Mutational analysis of a nanobody designed against a HipA-like kinase

The target is a HipA-like kinase domain-containing protein from Burkholderiales.

Target sequence: MPEEPPAVLQIVEVLGPSDQGRTIPFRCRAEDGALYYVKGQQTDRASLWREWIAAHLASALGLPLPPFSLVQIDEALLAELPRSWQCVGCLPAFGSRHHDASIWFEVALLDQVPPALQQRVLWFDWWIRNMDRLAANTNLLWDANHKKLVMIDHNLAFDRDFDAAKFLDLHIFASQWPVIANDLFLRDALRQQMNEVMPVARWACNNAPPEWSWANAEMDVPSNFDPEDALATLARCATPELWRTE

Starting nanobody, numbered sequentially along the chain: QVQLVESGGGLVQAGGSLRLSCAASGRTYSIYAMGWFRRAPGKEREFVATIVWNTGLTFYTDSVKGRFTISRDHAKNTVSLQMNSLRPEDTAVYYCAAAEINYDTRDPDNLDYWGQGTRVTVSA

Structure prediction before any mutation:
Amino acid sequence: MPEEPPAVLQIVEVLGPSDQGRTIPFRCRAEDGALYYVKGQQTDRASLWREWIAAHLASALGLPLPPFSLVQIDEALLAELPRSWQCVGCLPAFGSRHHDASIWFEVALLDQVPPALQQRVLWFDWWIRNMDRLAANTNLLWDANHKKLVMIDHNLAFDRDFDAAKFLDLHIFASQWPVIANDLFLRDALRQQMNEVMPVARWACNNAPPEWSWANAEMDVPSNFDPEDALATLARCATPELWRTE
Amino acid sequence: QVQLVESGGGLVQAGGSLRLSCAASGRTYSIYAMGWFRRAPGKEREFVATIVWNTGLTFYTDSVKGRFTISRDHAKNTVSLQMNSLRPEDTAVYYCAAAEINYDTRDPDNLDYWGQGTRVTVSA
């Protein structure tokens, strides 16, 4: 189980908005000397929750993702930023560490990713209801130095509009689905791995910053994300519903 | 780069305890996870325990669960392995290892840095 409370890294420098991704994260340097892509107050609370839960689950499963942490910009530093950058705010935020020497993963690189890893990524996205890993928008990086895949951007996980037919048609690793679907031993092994990490899912929901439960600074307007709904989605790993395509 | 130095190995009788320590230096902020692997005589290196640096999430091989505890000290950049109820089959060279990327850290091929090892001998 992860330690309580989660560590929070202090941001010591804000370098500016990034041109990567749909949500505009900020490039920041934290007190540990590393660069982070920071999703803070400029990002809706649901996206923060989704990133947090997905990152902890991926980490627990040994899936490839950048190191991540809660990060915080204090009020004094925030006040010194250009006005257009102050939307990042000073609530605890989600930070994903910059991965040196990585490029955007494209379909041309598919043959370099072992089928077993493709299957695990496809299975993970199915489980967390993430429809946003497509051939045209992979949300994957390629570490050219180590020739290894890196998963990013889980801000659209737990999709309330998840459509199994579209997922199986459009996911970048969708061609691996028949392998999973037709192998009962593989399916049971994957289900057991999900069950083993369910306590981490509960931990992540219980240890998110309290500010993420609220849409406003006064903490009296609830956010539009319910972590119990996410836990219910994940709990399908204990039932036949997990594998239903209809 | 990251350098790893193990300490705490030695000879102990079955049922006894040892505590291993591993100190990291260099670019320690780049570490995602640290852990311990071991190599018994004539065998391949095998996973013992790992800990994710920022979260404290731990993994153990089945044969050591309940007997070994991995922990970290952020201030000292150290990871420790408390080994209780030791058995002769725990006899091995124990290696500290660290990873920069979250791949399955139970696979030694996914570890980027390795220490030189410390010998643990458990006598019957």
């Amino acid at each position: 189980m992860p330690e309580e409370p989660p560590a929070v890294l202090q941001i010591v420098e804000v370098l500016g908005p990034s041109d990567q991704g749909r949500t505009i994260p900020f490039r920041c340097r934290a007190e540990d000397g590393a660069l982070y892509y920071v999703k803070g107050q400029q990002t809706d609370r649901a996206s923060l929750w989704r990133e947090w839960i997905a990152a902890h689950l991926a980490s627990a499963l040994g899936l490839p993702l950048p190191p991540f942490s809660l990060v915080q910009i204090d009020e004094a530093l925030l006040a010194e930023l250009p006005r257009s950058w102050q939307c990042v705010g000073c609530l605890p935020a989600f930070g994903s560490r910059h991965h040196d020497a990585s490029i955007w993963f494209e379909v041309a690189l598919l043959d370099q990713v072992p089928p077993a890893l493709q299957q695990r990524v496809l299975w993970f996205d199915w489980w967390i209801r993430n429809m946003d890993r497509l051939a045209a928008n992979t949300n994957l990086l390629w570490d050219a130095n180590h020739k290894k895949l890196v998963m990013i951007d889980h801000n659209l996980a737990f999709d309330r509009d998840f459509d199994a037919a579209k997922f199986l048609d459009l996911h970048i690793f969708a061609s691996q689905w028949p392998v999973i679907a037709n192998d009962l031993f593989l399916r049971d092994a994957l289900r057991q791995q999900m069950n083993e990490v369910m306590p981490v899912a509960r931990w992540a929901c219980n240890n998110a910053p309290p500010e993420w439960s609220w849409a406003n600074a006064e903490m009296d307007v609830p956010s539009n994300f319910d972590p119990e709904d996410a836990l219910a989605t994940l709990a399908r790993c204990a039932t036949p519903e997990l594998w239903r395509t209809e | 780069q990251v350098q790893l130095v193990e300490s705490g190995g030695g000879l102990v009788q079955a049922g006894g305890s040892l505590r291993l320590s591993c100190a990291a230096s260099g670019r320690t902020y780049s570490i995602y996870a640290m852990g311990w692997f071991r190599r018994a005589p004539g065998k391949e290196r095998e996973f013992v325990a790992t800990i994710v640096w920022n979260t404290g999430l731990t993994f153990y091989t089945d044969s050591v669960k309940g007997r070994f505890t991995i922990s970290r000290d952020h201030a000292k950049n150290t990871v420790s392995l408390q080994m209780n109820s030791l058995r002769p089959e725990d006899t091995a060279v124990y290696y500290c290892a660290a990873a920069e990327i979250n791949y399955d850290t139970r696979d030694p091929d996914n570890l980027d840095y390795w220490g030189q090892g410390t010998r643990v001998t458990v006598s019957a």

All structures and binding changes described here are computed predictions, not measurements.

1. The Y29F mutant, altered in the binder's CDR1, ranks lower than the starting design, which remains the template. Y29 rests against target A34 and makes a backbone hydrogen bond with target R97. Phenylalanine lacks only the hydroxyl, so that group may be useful, but the mutant cannot be placed reliably on the target and the old contacts do not explain the loss.

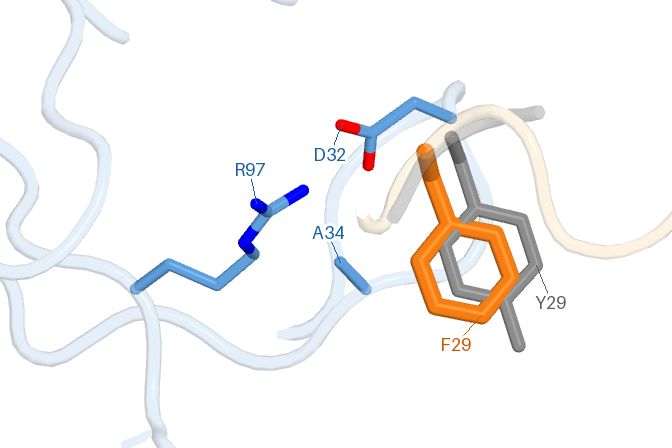
Y29F, with the old side chain in gray, the new one in orange and target D32, A34 and R97 in blue. Here and below, any dashes link polar atoms that lie close in one sampled model; the text goes by what most predictions agree on, which may be fewer bonds.

2. With T55H in CDR2, predicted binding is reduced. Binder T55 lies against target H56 and shares a main-chain hydrogen bond with target E3. A rigid, polar imidazole may fit poorly here, although the modelled complex is too uncertain to show how.

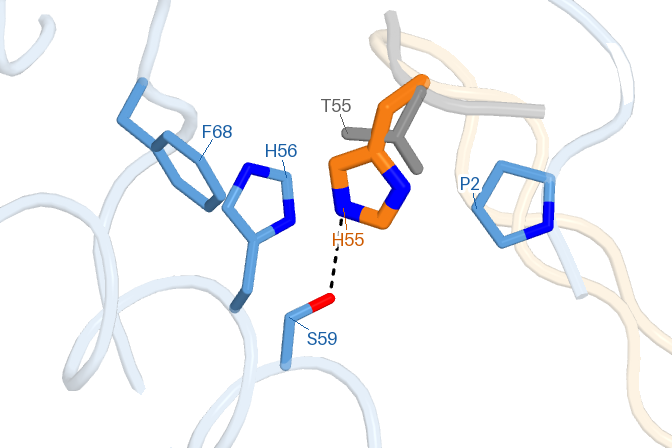
T55H with target P2, H56, S59 and F68.

3. The CDR1 mutation I31T is expected to reduce affinity sharply. Binder I31 only grazes target R97, and no dependable binding mode emerges for the mutant. So marginal a contact does not account for so large an effect.

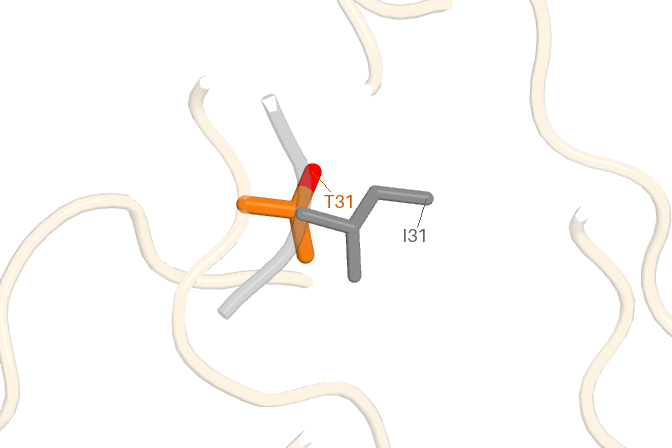
I31T, with no target residue near enough to be drawn.

4. V52A, in CDR2, ranks far lower than the template. The valine makes only glancing contact with target S59, and the mutant's position on the target is uncertain. The branched side chain may help hold the loop in shape, but the interface contacts themselves offer no explanation.

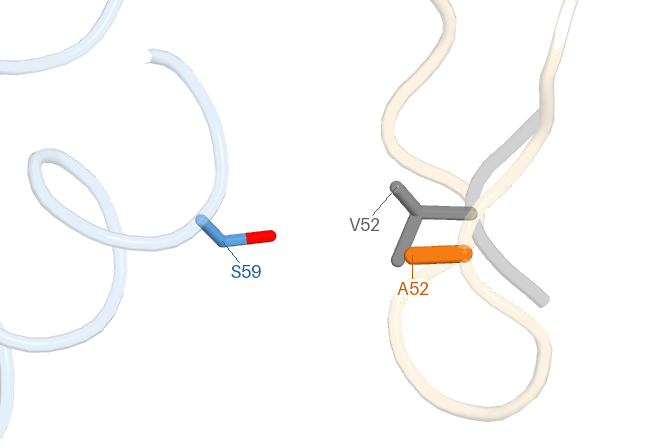
V52A beside target S59.

5. The CDR2 mutant L57Y is predicted to bind better and becomes the template. Leucine contacts target M1, P2 and A60. Tyrosine keeps these partners, extends to target H56, S59 and V200, and forms a hydrogen bond with H56. Some polar interactions disappear elsewhere: target E3 loses its main-chain hydrogen bond with binder T55 and its salt bridge with framework R72, and binder N102 no longer bonds to the backbone of target L63. A broad ring with a polar tip, laid against the target's helices, appears to outweigh those losses.

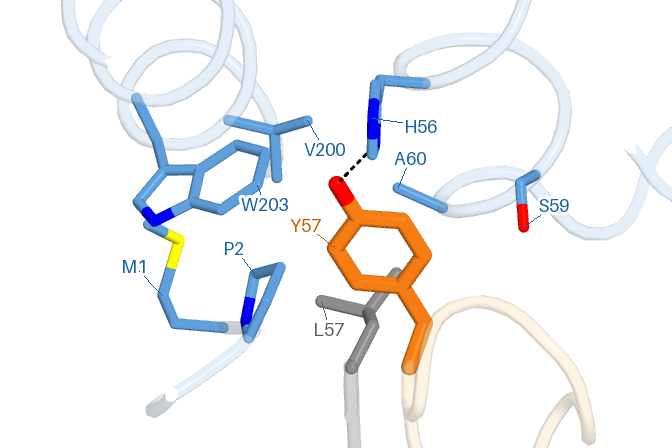
L57Y among target M1, P2, H56, S59, A60, V200 and W203.

6. Y57N greatly reduces predicted binding relative to the new template. Asparagine can form hydrogen bonds, but it is probably too short and polar to reproduce the tyrosine's packing against target M1, P2, A60 and V200. No trustworthy structure of the mutant complex is available to confirm this.

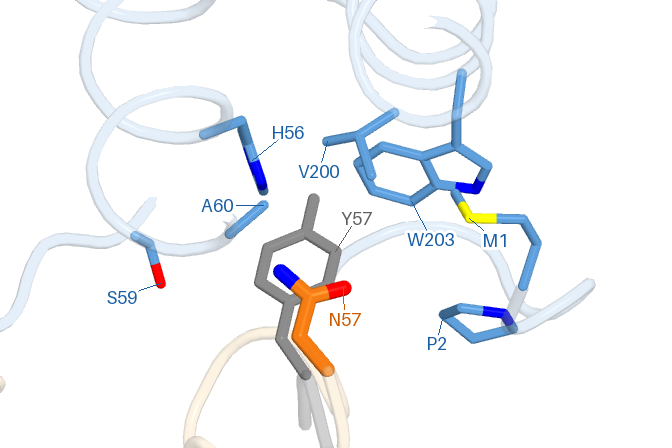
Y57N with target residues including M1, P2, H56 and V200.

7. The Y57F mutant ranks far lower. It retains the ring and lacks only the hydroxyl, the side-chain group able to bond with target H56. Its binding geometry is unresolved, but the comparison suggests that an aromatic ring alone is insufficient here.

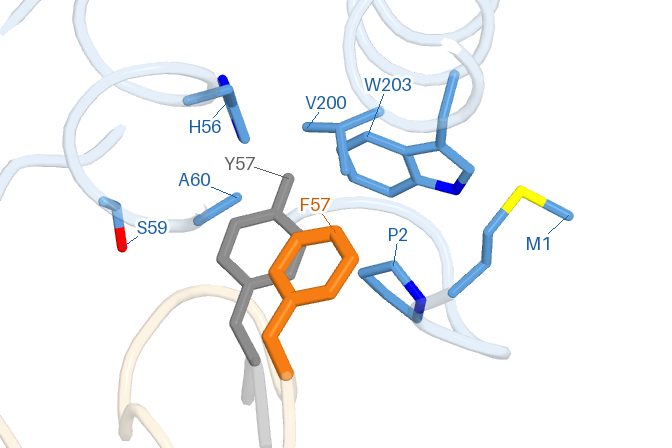
Y57F near target H56, S59, A60 and V200.

8. Y57I is predicted to bind much worse, so the template keeps its tyrosine. Isoleucine branches close to the backbone and has no polar group to offer target H56. The mutant finds no convincing orientation on the target, but the loss of both reach and hydrogen bonding is a plausible cause.

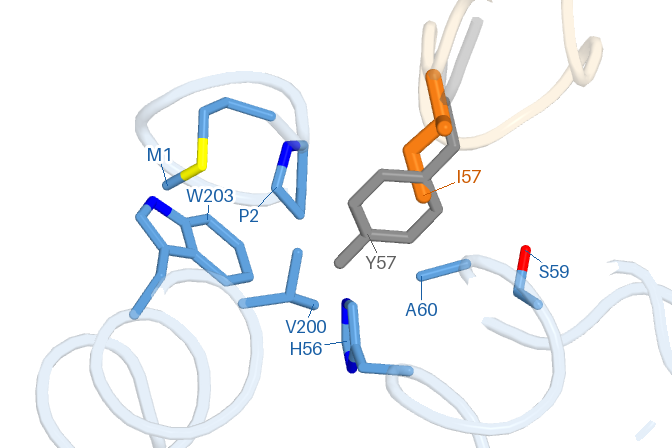
Y57I with target M1, P2, H56, A60 and their neighbors.

9. With Y32T in CDR1, predicted binding is greatly improved, and this mutant, which also carries L57Y, becomes the template. Binder Y32 lies against target L65 and P67, whereas threonine keeps only the contact with P67. In CDR3, E100 gains packing against target H146, while Y103 loses its contact with target K148. Since the mutated residue itself touches less of the target, the benefit may be indirect: removing a bulky ring could let the neighboring loops settle more favorably.

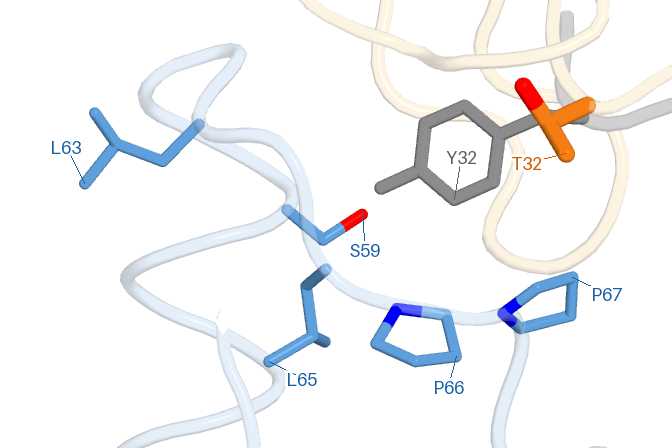
Y32T with target S59, L63, L65, P66 and P67.

10. Y57I, now made in the template containing T32, ranks far lower. Isoleucine still meets target P2, S59 and A60, but gives up M1, V200 and the hydrogen bond to H56. Binder T55 and R72 regain their interactions with target E3, which apparently cannot replace what the tyrosine supplies.

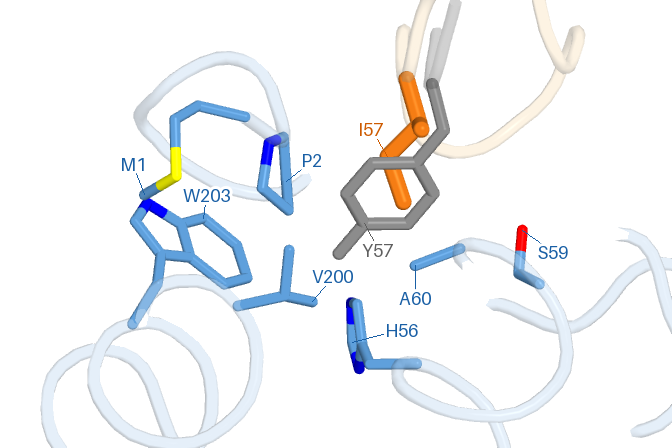
Y57I among target M1, P2, H56, S59, A60 and V200.

11. The CDR3 mutation D112S is expected to reduce affinity. Aspartate and serine both just brush target H146, and the differences appear elsewhere. Binder E100 loses its packing against H146, binder I101 parts from target P64, and binder N110 loses its backbone hydrogen bond to target K148. New contacts of binder F59 with target G62 and binder Y103 with K148 do not compensate. D112 may therefore help to organize CDR3.

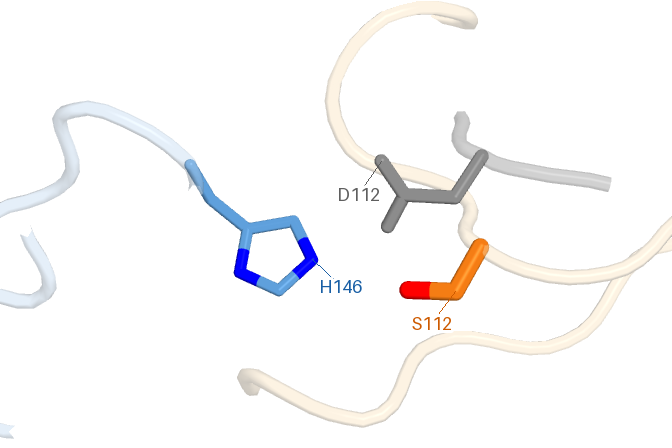
D112S beside target H146.

12. The reversion Y57L is predicted to bind much worse. Leucine holds on to target M1, P2 and A60, but not to S59, V200 or the H56 hydrogen bond. The links from binder T55 and R72 to target E3 return, and target S59 bonds to binder N102 in place of T55. As with isoleucine, recovering E3 seems a poor exchange for the tyrosine's contacts.

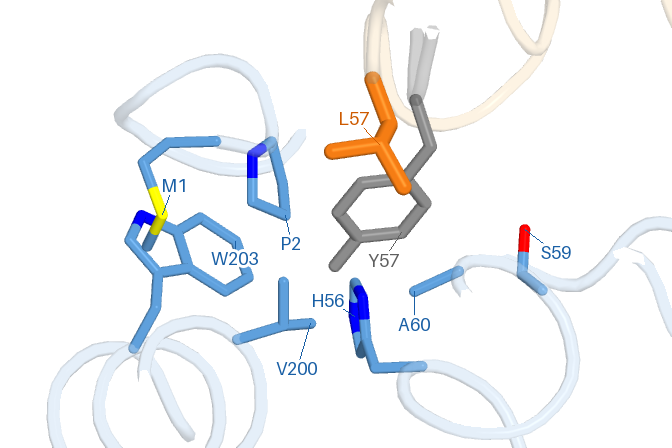
Y57L with target residues including M1, P2, H56, A60 and V200.

13. T55M leaves predicted binding essentially unchanged, and the template retains threonine. In this template, binder T55 hydrogen-bonds to target S59 and sits against target F68. Methionine forfeits the hydrogen bond but keeps F68 and adds contact with target H56. The extra packing may offset the missing polar interaction.

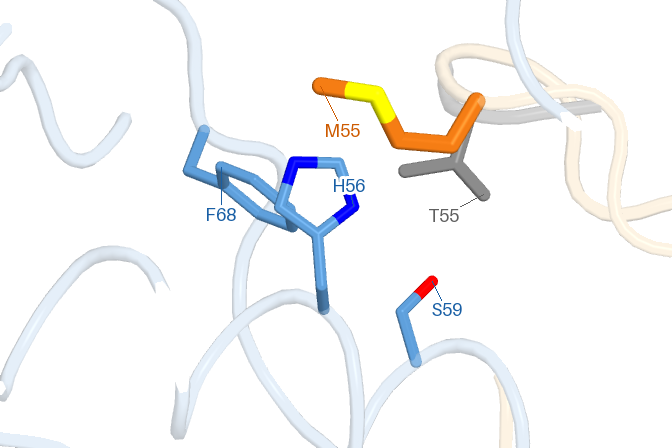
T55M with target H56, S59 and F68.

14. The I101T mutant, altered in CDR3, ranks lower. Isoleucine nestles among target P64, H99, D143, H146 and K148, whereas threonine scarcely reaches H99. Binder E100 also loses its packing against H146, and binder R106 approaches the like-charged target R120, although binder F59 and Y103 gain contacts with target G62 and K148, respectively. The smaller, more polar side chain probably leaves this site underfilled.

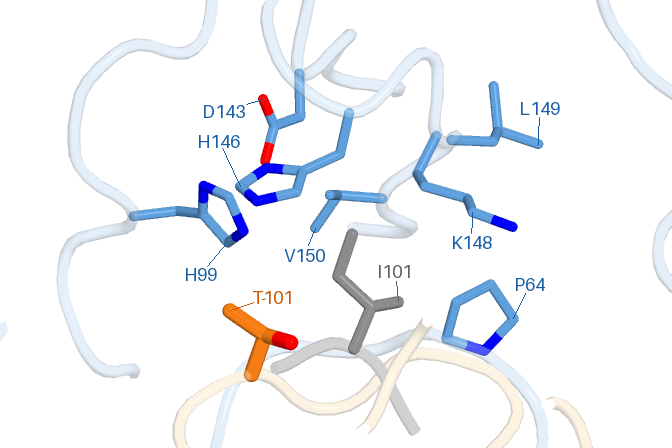
I101T among target P64, H99, D143, H146 and K148.

15. Predicted binding is reduced by D112L. Leucine presses against target H146, which aspartate only skims, and binder Y103 gains contact with target K148. However, binder E100, I101 and N110 lose the same interactions as with serine, and binder R106 comes near the positive charge of target R120. That a small polar residue and a larger hydrophobic one cause similar losses supports an indirect role for the aspartate in positioning CDR3.

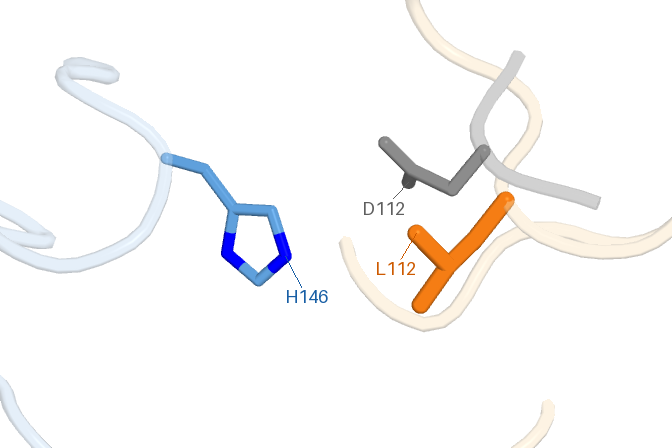
D112L next to target H146.

16. T55S ranks far lower than the template. Serine preserves the hydrogen bond to target S59 but, lacking threonine's methyl group, loses contact with target F68. Methionine makes the opposite trade at no apparent cost, which suggests that nonpolar packing matters more here than the hydrogen bond.

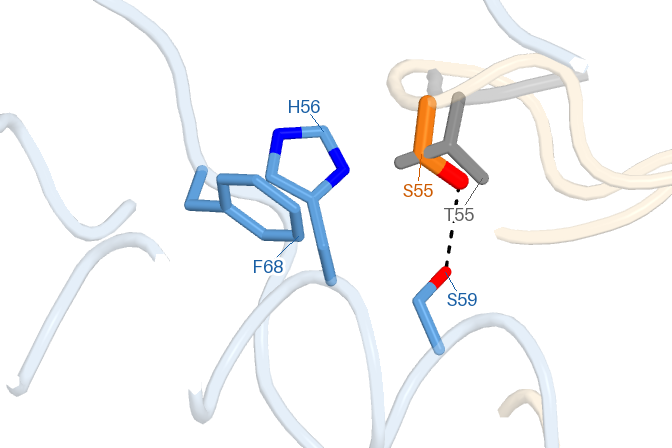
T55S with target H56, S59 and F68.

The best design overall is mutant 9, which combines Y32T and L57Y. It ranks far higher than the starting nanobody, and its interface is predicted with confidence.

Final sequence: QVQLVESGGGLVQAGGSLRLSCAASGRTYSITAMGWFRRAPGKEREFVATIVWNTGYTFYTDSVKGRFTISRDHAKNTVSLQMNSLRPEDTAVYYCAAAEINYDTRDPDNLDYWGQGTRVTVSA

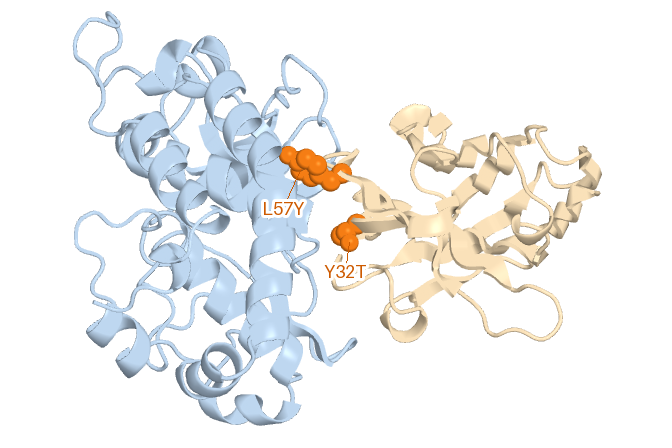
The whole final complex, with the target in pale blue, the binder in pale orange and the side chains introduced by Y32T and L57Y as orange spheres.

Against this target, the predictions favor a tyrosine at binder position 57, where it spans target M1, P2, S59, A60 and V200 and hydrogen-bonds to H56. Phenylalanine, leucine, isoleucine and asparagine all fall short, suggesting that both ring and hydroxyl are needed. Binder position 55 is best served by a side chain that presents nonpolar surface to target F68, as threonine and methionine do; serine is disfavored, as is histidine in the starting design. At binder position 32, beside target P67, compact threonine is much preferred to tyrosine.

In CDR3, the predictions favor the hydrophobic bulk of I101 between target P64, H99 and H146. They also favor aspartate at binder position 112, which may help E100 and N110 engage target H146 and K148. Binder Y29, I31 and V52 are best retained, on the evidence of a single mutation each in the starting design. The modelled results argue against trading Y57 for polar links to target E3, and against assuming that a residue with little direct contact is free to change.